Designing a nanobody against ribosomal RNA large subunit methyltransferase H

The target is ribosomal RNA large subunit methyltransferase H from an unclassified Candidatus Peregrinibacteria organism.

Target sequence: MFKITLIVVGKIKKDYENLEKEFTKRIKSFADLQTIEIPEGKTNDKERNKVIEGERILTSLPNGDNAPIFITLDEHGQELNSIAFANLLNNEKNFGKGKILFVIGGPYGLSSSILNQAKMKLSLSKMTFTHQMARLFFLEQLYRAFTIIEKKTYHY

Starting nanobody, numbered sequentially along the chain: QVQLVESGGGSVQPGGSLRLSCVVSGYTFSNYMFGWFRQVPGKGLEWVSGIVWGTTLTYYADSVKGRFTISQDNAKNTVYLQMNSLKPEDTAMYYCAANDLNYYYPPSYSYWGKGTQVTVSS

Predicted complex (target, then binder):
């Protein structure tokens, strides 16, 4: 079973909650999806909040030789179209450990210590999104990638 | 149009090391996976290692894990295969190949170099 861990900072807004649940449910028909919510930093200092959130993320990361590959969402990261994203997931299944960990930061993004540990930085778009919208768009794209994988596997 | 040129092959004694290079030109996308394949005459092509360009996502066949390391230098448009603790069974023609992740599912390596020979013998 393909295993995905999604680390997110903060709770989803109520207005987005039903959509998040819907895409999460759909993804779970294809993969073993686990979501870990990290509390947001609550100081008045944006940079300190990023550091606090980064430390909480680091505490949640698995260690050792069986740890999943670690990918961050970052607006300055590498952009993939939907086929390339499906290929990325399938490469991990076929040539890797079949385990992927995605990290989505809070309102101010991810600390440099987190970004420097990632095997890849993934960008959804050159445009800036709120972390809440980025989280929702990512779930839709993850579901879409699985629909590509399942159809390509069936057709050859 | 992507073009791949391998170099760095040669003869070495068992236990020795070689570093293969694959210089990439005509590159227009950041979403490529590069691979090293090898072939012993009269046998099929064997996948050895892969790397997603611009990342540290790397993959290895079980037969080479711990001995071979794939890497890249983006400034030089070059993919490397560092081969340590070489064995006679590593003797093969080694090919660099590229797969454009944007266009195909399942992925297909569409671009190939001409290969570089590695010979491990006493």
């Amino acid at each position: 079973m393909f295993k995905i861990t999604l680390i997110v900072v903060g709770k989803i807004k109520k207005d987005y909650e039903n959509l998040e649940k819907e895409f999460t449910k759909r993804i779970k028909s294809f993969a073993d999806l686990q979501t870990i919510e990290i509390p947001e930093g609550k100081t008045n200092d944006k940079e300190r909040n990023k550091v606090i959130e980064g430390e909480r993320i680091l505490t949640s990361l698995p260690n050792g030789d069986n740890a999943p590959i670690f990918i961050t969402l970052d607006e300055h990261g590498q952009e993939l179209n939907s086929i390339a994203f499906a290929n990325l997931l399938n490469n991990e299944k076929n040539f890797g450990k079949g385990k992927i960990l995605f990290v989505i930061g809070g309102p101010y993004g991810l600390s440099s210590s987190i970004l420097n540990q990632a095997k890849m930085k993934l960008s959804l778009s050159k445009m800036t999104f709120t972390h809440q919208m980025a989280r929702l768009f990512f779930l839709e794209q993850l579901y879409r990638a699985f629909t590509i994988i399942e159809k390509k596997t069936y057709h050859y | 149009q992507v073009q791949l040129v391998e170099s760095g092959g040669g003869s070495v004694q068992p236990g020795g090391s070689l570093r293969l290079s694959c210089v990439v030109s005509g590159y227009t996308f950041s979403n490529y996976m590069f691979g090293w394949f090898r072939q012993v005459p009269g046998k099929g092509l064997e996948w050895v290692s892969g790397i997603v360009w611009g990342t540290t996502l790397t993959y290895y066949a079980d037969s080479v894990k711990g001995r071979f390391t794939i890497s890249q230098d983006n400034a030089k448009n070059t993919v490397y295969l560092q081969m340590n603790s070489l064995k006679p069974e590593d003797t093969a023609m080694y090919y660099c190949a590229a797969n454009d992740l944007n266009y195909y599912y399942p992925p297909s390596y569409s671009y190939w170099g001409k290969g570089t020979q590695v010979t491990v013998s006493s």

All structures and outcomes here are model predictions, not experimental results.

Variant 1. With arginine in place of Tyr103 and histidine in place of Tyr104, both in CDR3, the nanobody is predicted to bind more tightly than the starting design. The contacts do not explain why: residue 103 still only grazes the target's Ile83, and residue 104 keeps its backbone hydrogen bond to the target's Asn87. Both substitutions are carried forward in the running best.

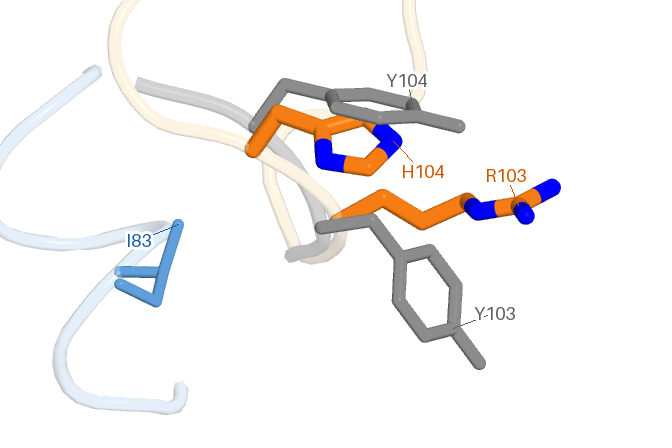
Arginine in place of Tyr103 and histidine in place of Tyr104 near the target's Ile83, with old side chains gray, new ones orange and target residues blue. Throughout, dashed lines are the polar contacts of just the one model drawn; the discussion ignores those that don't recur across predictions.

Variant 2. By the model's reckoning, arginine in place of Leu101 in CDR3 makes a far weaker binder than the running best. Leucine packs against the target's helical residues Ala84 and Asn87 and hydrogen-bonds to both through its backbone. The arginine variant has no reliable pose to inspect, but a long, charged side chain plausibly fits this spot poorly.

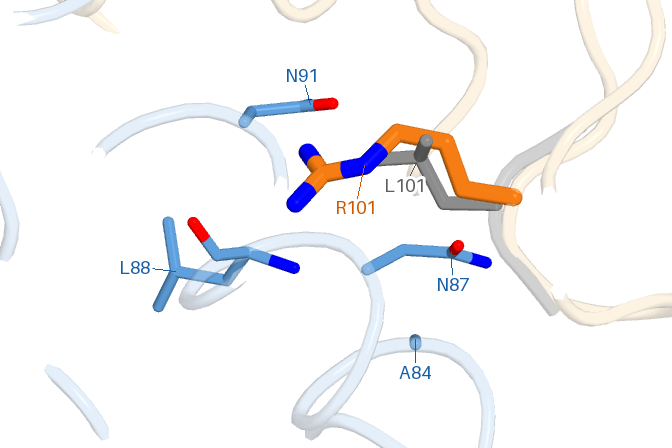
Arginine in place of Leu101, with the target's Ala84, Asn87, Leu88 and Asn91.

Variant 3. The binder bearing asparagine in place of Thr55 and glutamine in place of Thr56, both in CDR2, is expected to engage the target less tightly than the running best. Asn55 still rests on the target's Met120 and adds a hydrogen bond to its Gln78. However, Gln56 keeps only one of threonine's two hydrogen bonds to the target's Lys119, and the binder's Leu57 stops packing on that lysine, which may outweigh the gain.

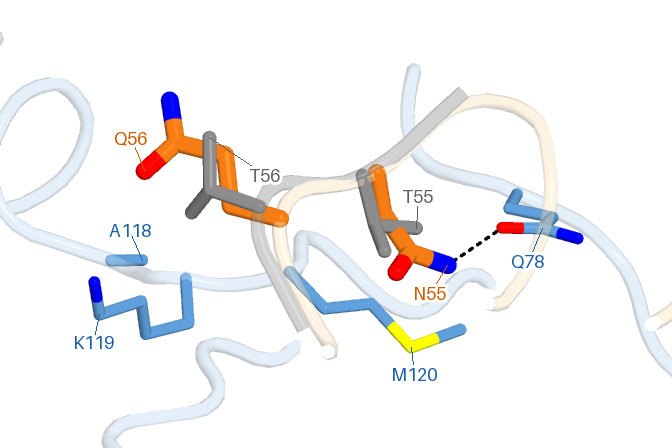
Asparagine in place of Thr55 and glutamine in place of Thr56, with the target's Gln78, Lys119 and Met120.

Variant 4. Valine in place of Leu101 lowers predicted affinity relative to the running best. It still packs on the target's Ala84 and Asn87, but the backbone hydrogen bond with Ala84 disappears. Being hydrophobic is apparently not enough: valine is shorter and branches nearer the backbone, which may seat the loop differently.

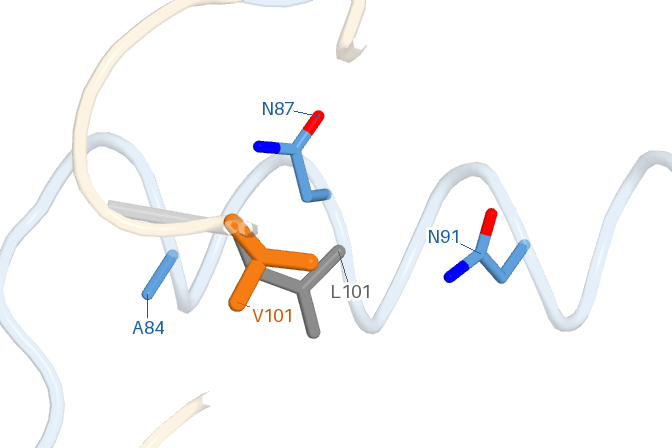
Valine in place of Leu101, with the target's Ala84, Asn87 and Asn91.

Variant 5. The model rates the variant with histidine in place of Leu101 a much weaker binder than the running best. Histidine keeps both backbone hydrogen bonds and adds a bond to the target's Asn91, but no longer packs on Ala84. Farther away, the binder's Asn31 loses its hydrogen bonds to the target's Gln78 and Glu79, suggesting that the polar ring disturbs the wider fit.

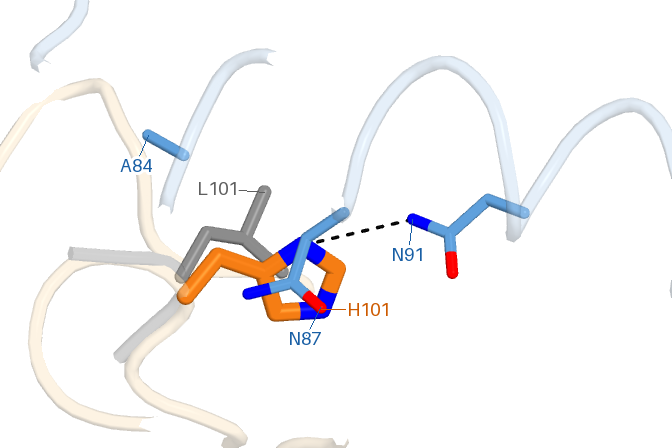
Histidine in place of Leu101, with the target's Ala84, Asn87 and Asn91.

Variant 6. The binder bearing phenylalanine in place of Tyr59 in CDR2 and glutamine in place of Arg103 is predicted to hold the target far less tightly than the running best. Phenylalanine keeps the packing on the target's Glu92, Phe95 and Gly96 and adds Asn91, but lacks the hydroxyl that bonds to Glu92. Residue 103 remains marginal. The missing bond is a likely cost, though this pair cannot isolate it.

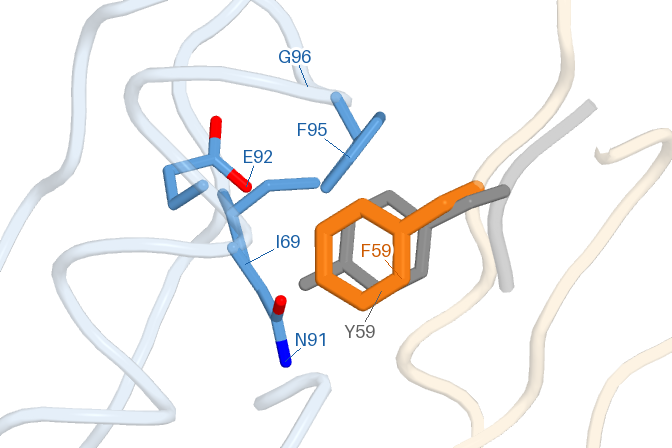
Phenylalanine in place of Tyr59, with the target's Asn91, Glu92, Phe95 and Gly96.

Variant 7. Asparagine in place of Thr55, now alone, gives weaker predicted binding than the running best. Residue 55 leaves the target's Met120 and merely brushes Lys119. The binder's Thr56 also loses its hydrogen bonds to Lys119, and its Leu57 comes off Met120. Threonine at 55 therefore seems to help hold its neighbors against this target strand.

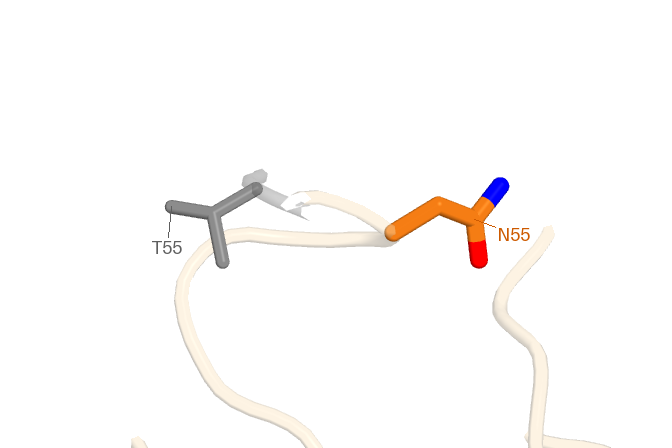
Asparagine in place of Thr55, with the old binder laid onto the new pose and no target residue close enough to draw.

Variant 8. By the model's estimate, isoleucine in place of Leu57 with glutamine in place of Arg103 makes a stronger binder than the running best. Isoleucine packs on the same target residues as leucine (Ile69, Lys119 and Met120), while the binder's Tyr59 gains packing on Ile69 and Asn91. Gln103 still scarcely reaches Ile83. CDR2 may fit more snugly, but neither substitution can be credited alone. Both join the running best.

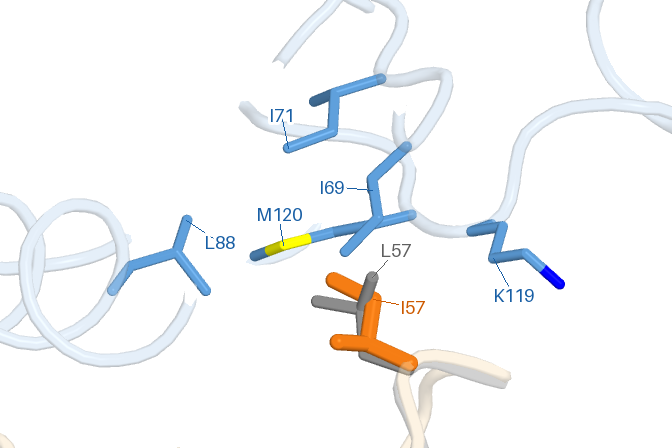
Isoleucine in place of Leu57, with the target's Ile69, Lys119 and Met120.

Variant 9. The binder bearing arginine in place of Tyr105 in CDR3 is predicted to engage the target less tightly than the running best. Tyrosine lies across the target's Ala86, Asn87, Asn90, Ile148 and Ile149 and hydrogen-bonds to Asn90. Arginine retains only a glancing contact with Asn87, so a flexible, charged chain seems a poor cover for this partly hydrophobic patch.

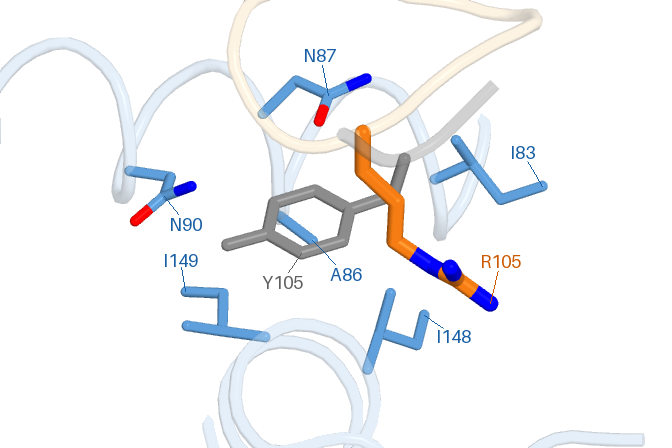
Arginine in place of Tyr105, with the target's Ala86, Asn87, Asn90, Ile148 and Ile149.

Variant 10. With phenylalanine in place of both Tyr59 and Tyr105, computed binding is weaker than for the running best. The rings keep nearly all their packing, though residue 59 leaves the target's Ile69. Removing the hydroxyls eliminates the hydrogen bonds to the target's Glu92 and Asn90, suggesting that at least one of them matters.

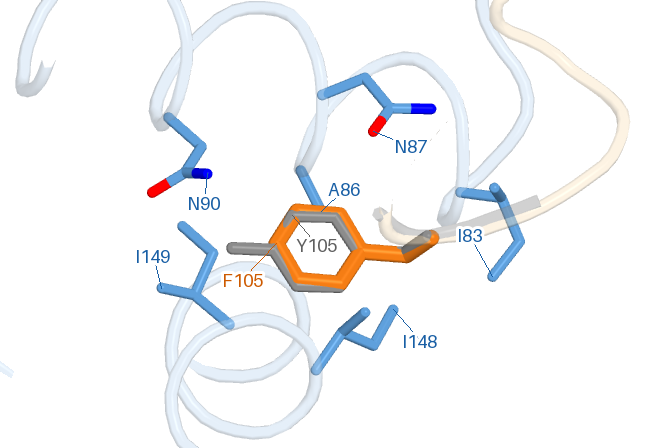
Phenylalanine in place of Tyr105, with the target's Ala86, Asn87, Asn90, Ile148 and Ile149.

Variant 11. The model judges the variant with glutamate in place of Tyr105 a weaker binder than the running best. Glutamate hydrogen-bonds to the target's Asn90, touches Ile148 and forms a salt bridge with Lys151, but gives up Ala86, Asn87 and Ile149. An exposed charge pair competes with water and probably cannot repay the loss of the ring's broad contact.

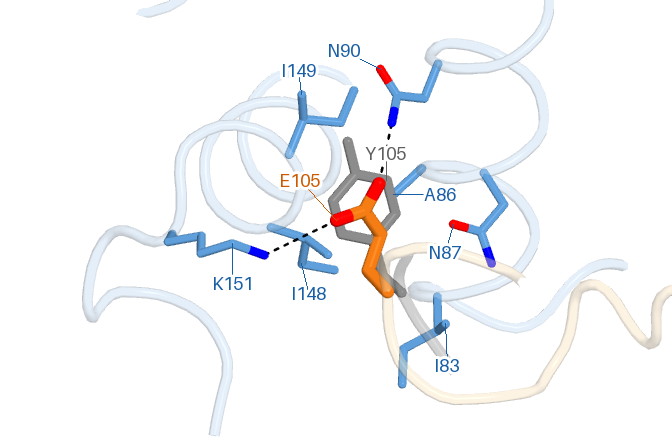
Glutamate in place of Tyr105, with the target's Asn90, Ile148 and Lys151.

Variant 12. The binder bearing leucine in place of Gly54 in CDR2 and arginine in place of Leu101 is expected to grip the target far less tightly than the running best. Leu54, like glycine, only skims the target's Gln78. Arg101 keeps Asn87 but loses Ala84, and the binder's Asn31 detaches from the target's Gln78, Glu79 and Leu80. Given variant 2, arginine alone could account for the drop.

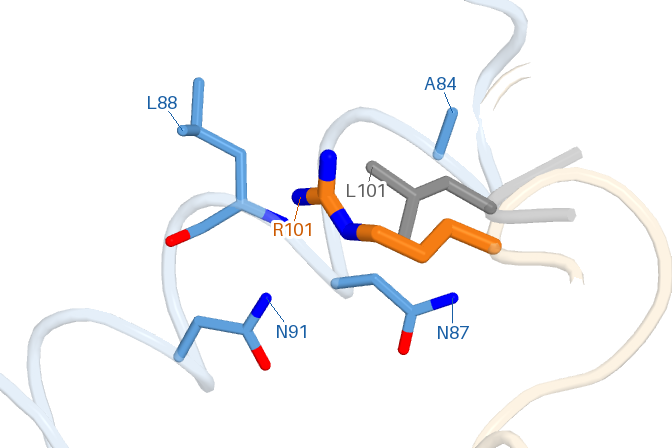
Arginine in place of Leu101, with the target's Ala84, Asn87, Leu88 and Asn91.

Variant 13. Serine in place of Tyr59 with aspartate in place of Asn102 in CDR3 leaves predicted affinity far below the running best. Serine is too short to stand in for tyrosine, losing the bond to the target's Glu92 and touching only Phe95. Asp102 keeps its backbone hydrogen bond and packing with the target's Asn81 but loses a further hydrogen bond there. Either loss could contribute.

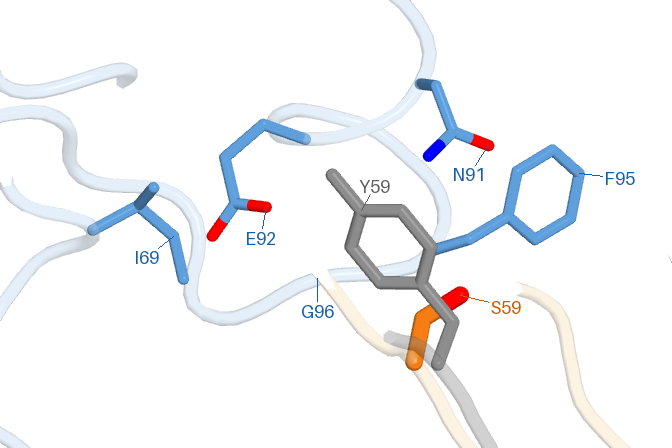
Serine in place of Tyr59, with the target's Ile69, Asn91, Glu92, Phe95 and Gly96.

Variant 14. In the model's view, histidine in place of Met33 in CDR1 with leucine in place of Gly54 makes a much weaker binder than the running best. Both positions go from faint contact to packing, His33 on the target's Phe95 and Leu54 on its Gln78. Yet the binder's Asn31 loses its hold on Gln78, Glu79 and Leu80, as in variant 12. Bulk at 54 may crowd it out, although leucine is never tested alone.

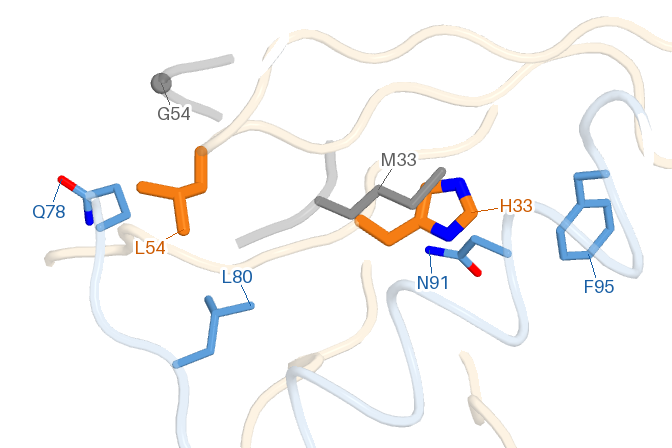
Histidine in place of Met33 and leucine in place of Gly54, with the target's Gln78, Leu80, Asn91 and Phe95.

Variant 15. The binder bearing asparagine in place of Tyr59 is predicted to engage the target less tightly than the running best. Asparagine hydrogen-bonds to the target's Asn91 and the backbone of Phe95, but loses the bond to Glu92 and packs only on Phe95. This single substitution suggests that new polar contacts cannot replace tyrosine's reach and flat surface.

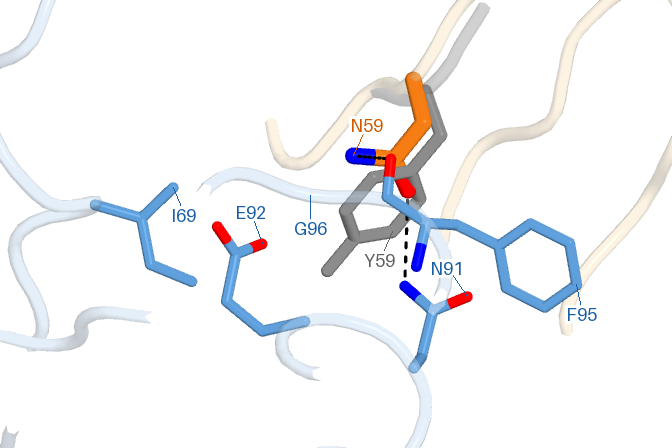
Asparagine in place of Tyr59, with the target's Asn91, Glu92 and Phe95.

Variant 16. Glutamine in place of Asn99 in CDR3 raises predicted affinity above the running best. Asparagine makes no lasting target contact, whereas glutamine, one methylene longer, hydrogen-bonds to the target's Asn91. The binder's Met33 and Val52 gain packing on the target's Phe95 and Leu88, while its Tyr59 comes off Asn91 and its Tyr105 off Asn87. The extra reach probably explains the gain, and Gln99 is carried forward.

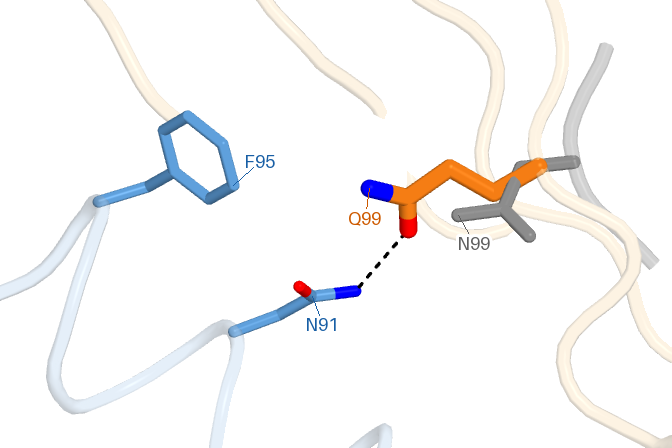
Glutamine in place of Asn99, with the target's Asn91 and Phe95.

Variant 17. By the model's reckoning, glutamate in place of Tyr59 with valine in place of Leu101 makes a far weaker binder than the running best. No dependable pose emerges, so any explanation is tentative. Valine already lowers predicted affinity alone, and glutamate would put a negative charge near the target's Glu92 while removing the ring from Phe95.

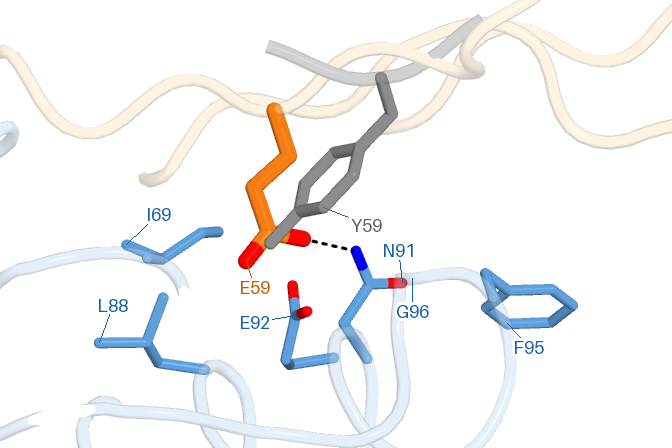
Glutamate in place of Tyr59, with the target's Asn91, Glu92, Phe95 and Gly96.

The best design overall is variant 16, which carries Ile57, Gln99, Gln103 and His104. It has a confidently modelled interface and is predicted to bind far more tightly than the starting nanobody.

Final sequence: QVQLVESGGGSVQPGGSLRLSCVVSGYTFSNYMFGWFRQVPGKGLEWVSGIVWGTTITYYADSVKGRFTISQDNAKNTVYLQMNSLKPEDTAMYYCAAQDLNQHYPPSYSYWGKGTQVTVSS

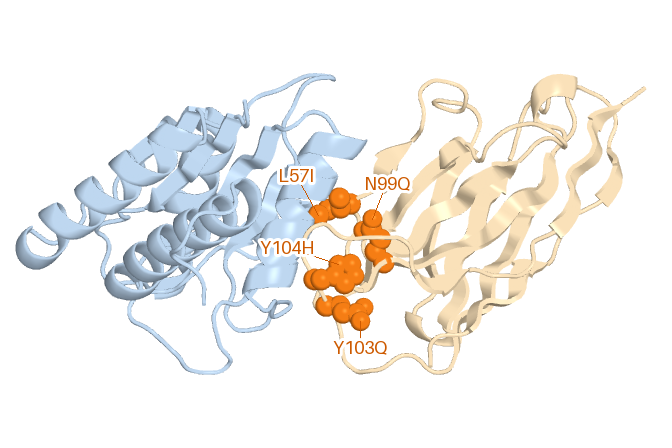
The whole final complex, with the target pale blue, the binder pale orange and side chains that differ from the start as orange spheres.

Against this target, the predictions favor three anchors on the binder: leucine at 101 against the target's Ala84 and Asn87, tyrosine at 59 lying on Phe95 and bonding to Glu92, and tyrosine at 105 covering Ile148 and Ile149 and bonding to Asn90. Glutamine at 99 supplies an amide long enough to reach the target's Asn91.

Around these, they favor threonines at 55 and 56 and a branched hydrophobic residue at 57 along the target's Lys119 and Met120. They also favor preserving the contacts of the binder's Asn31 with the target's Gln78 to Leu80, and of its Asn102 with the target's Asn81. Positions 103 and 104 make little side-chain contact and appear more tolerant.

The predictions discourage charged, polar or shorter residues at 101, giving up either anchoring tyrosine, asparagine at 55 and, less certainly, bulk at 54. New hydrogen bonds and salt bridges are not favored when they cost an anchor its packing.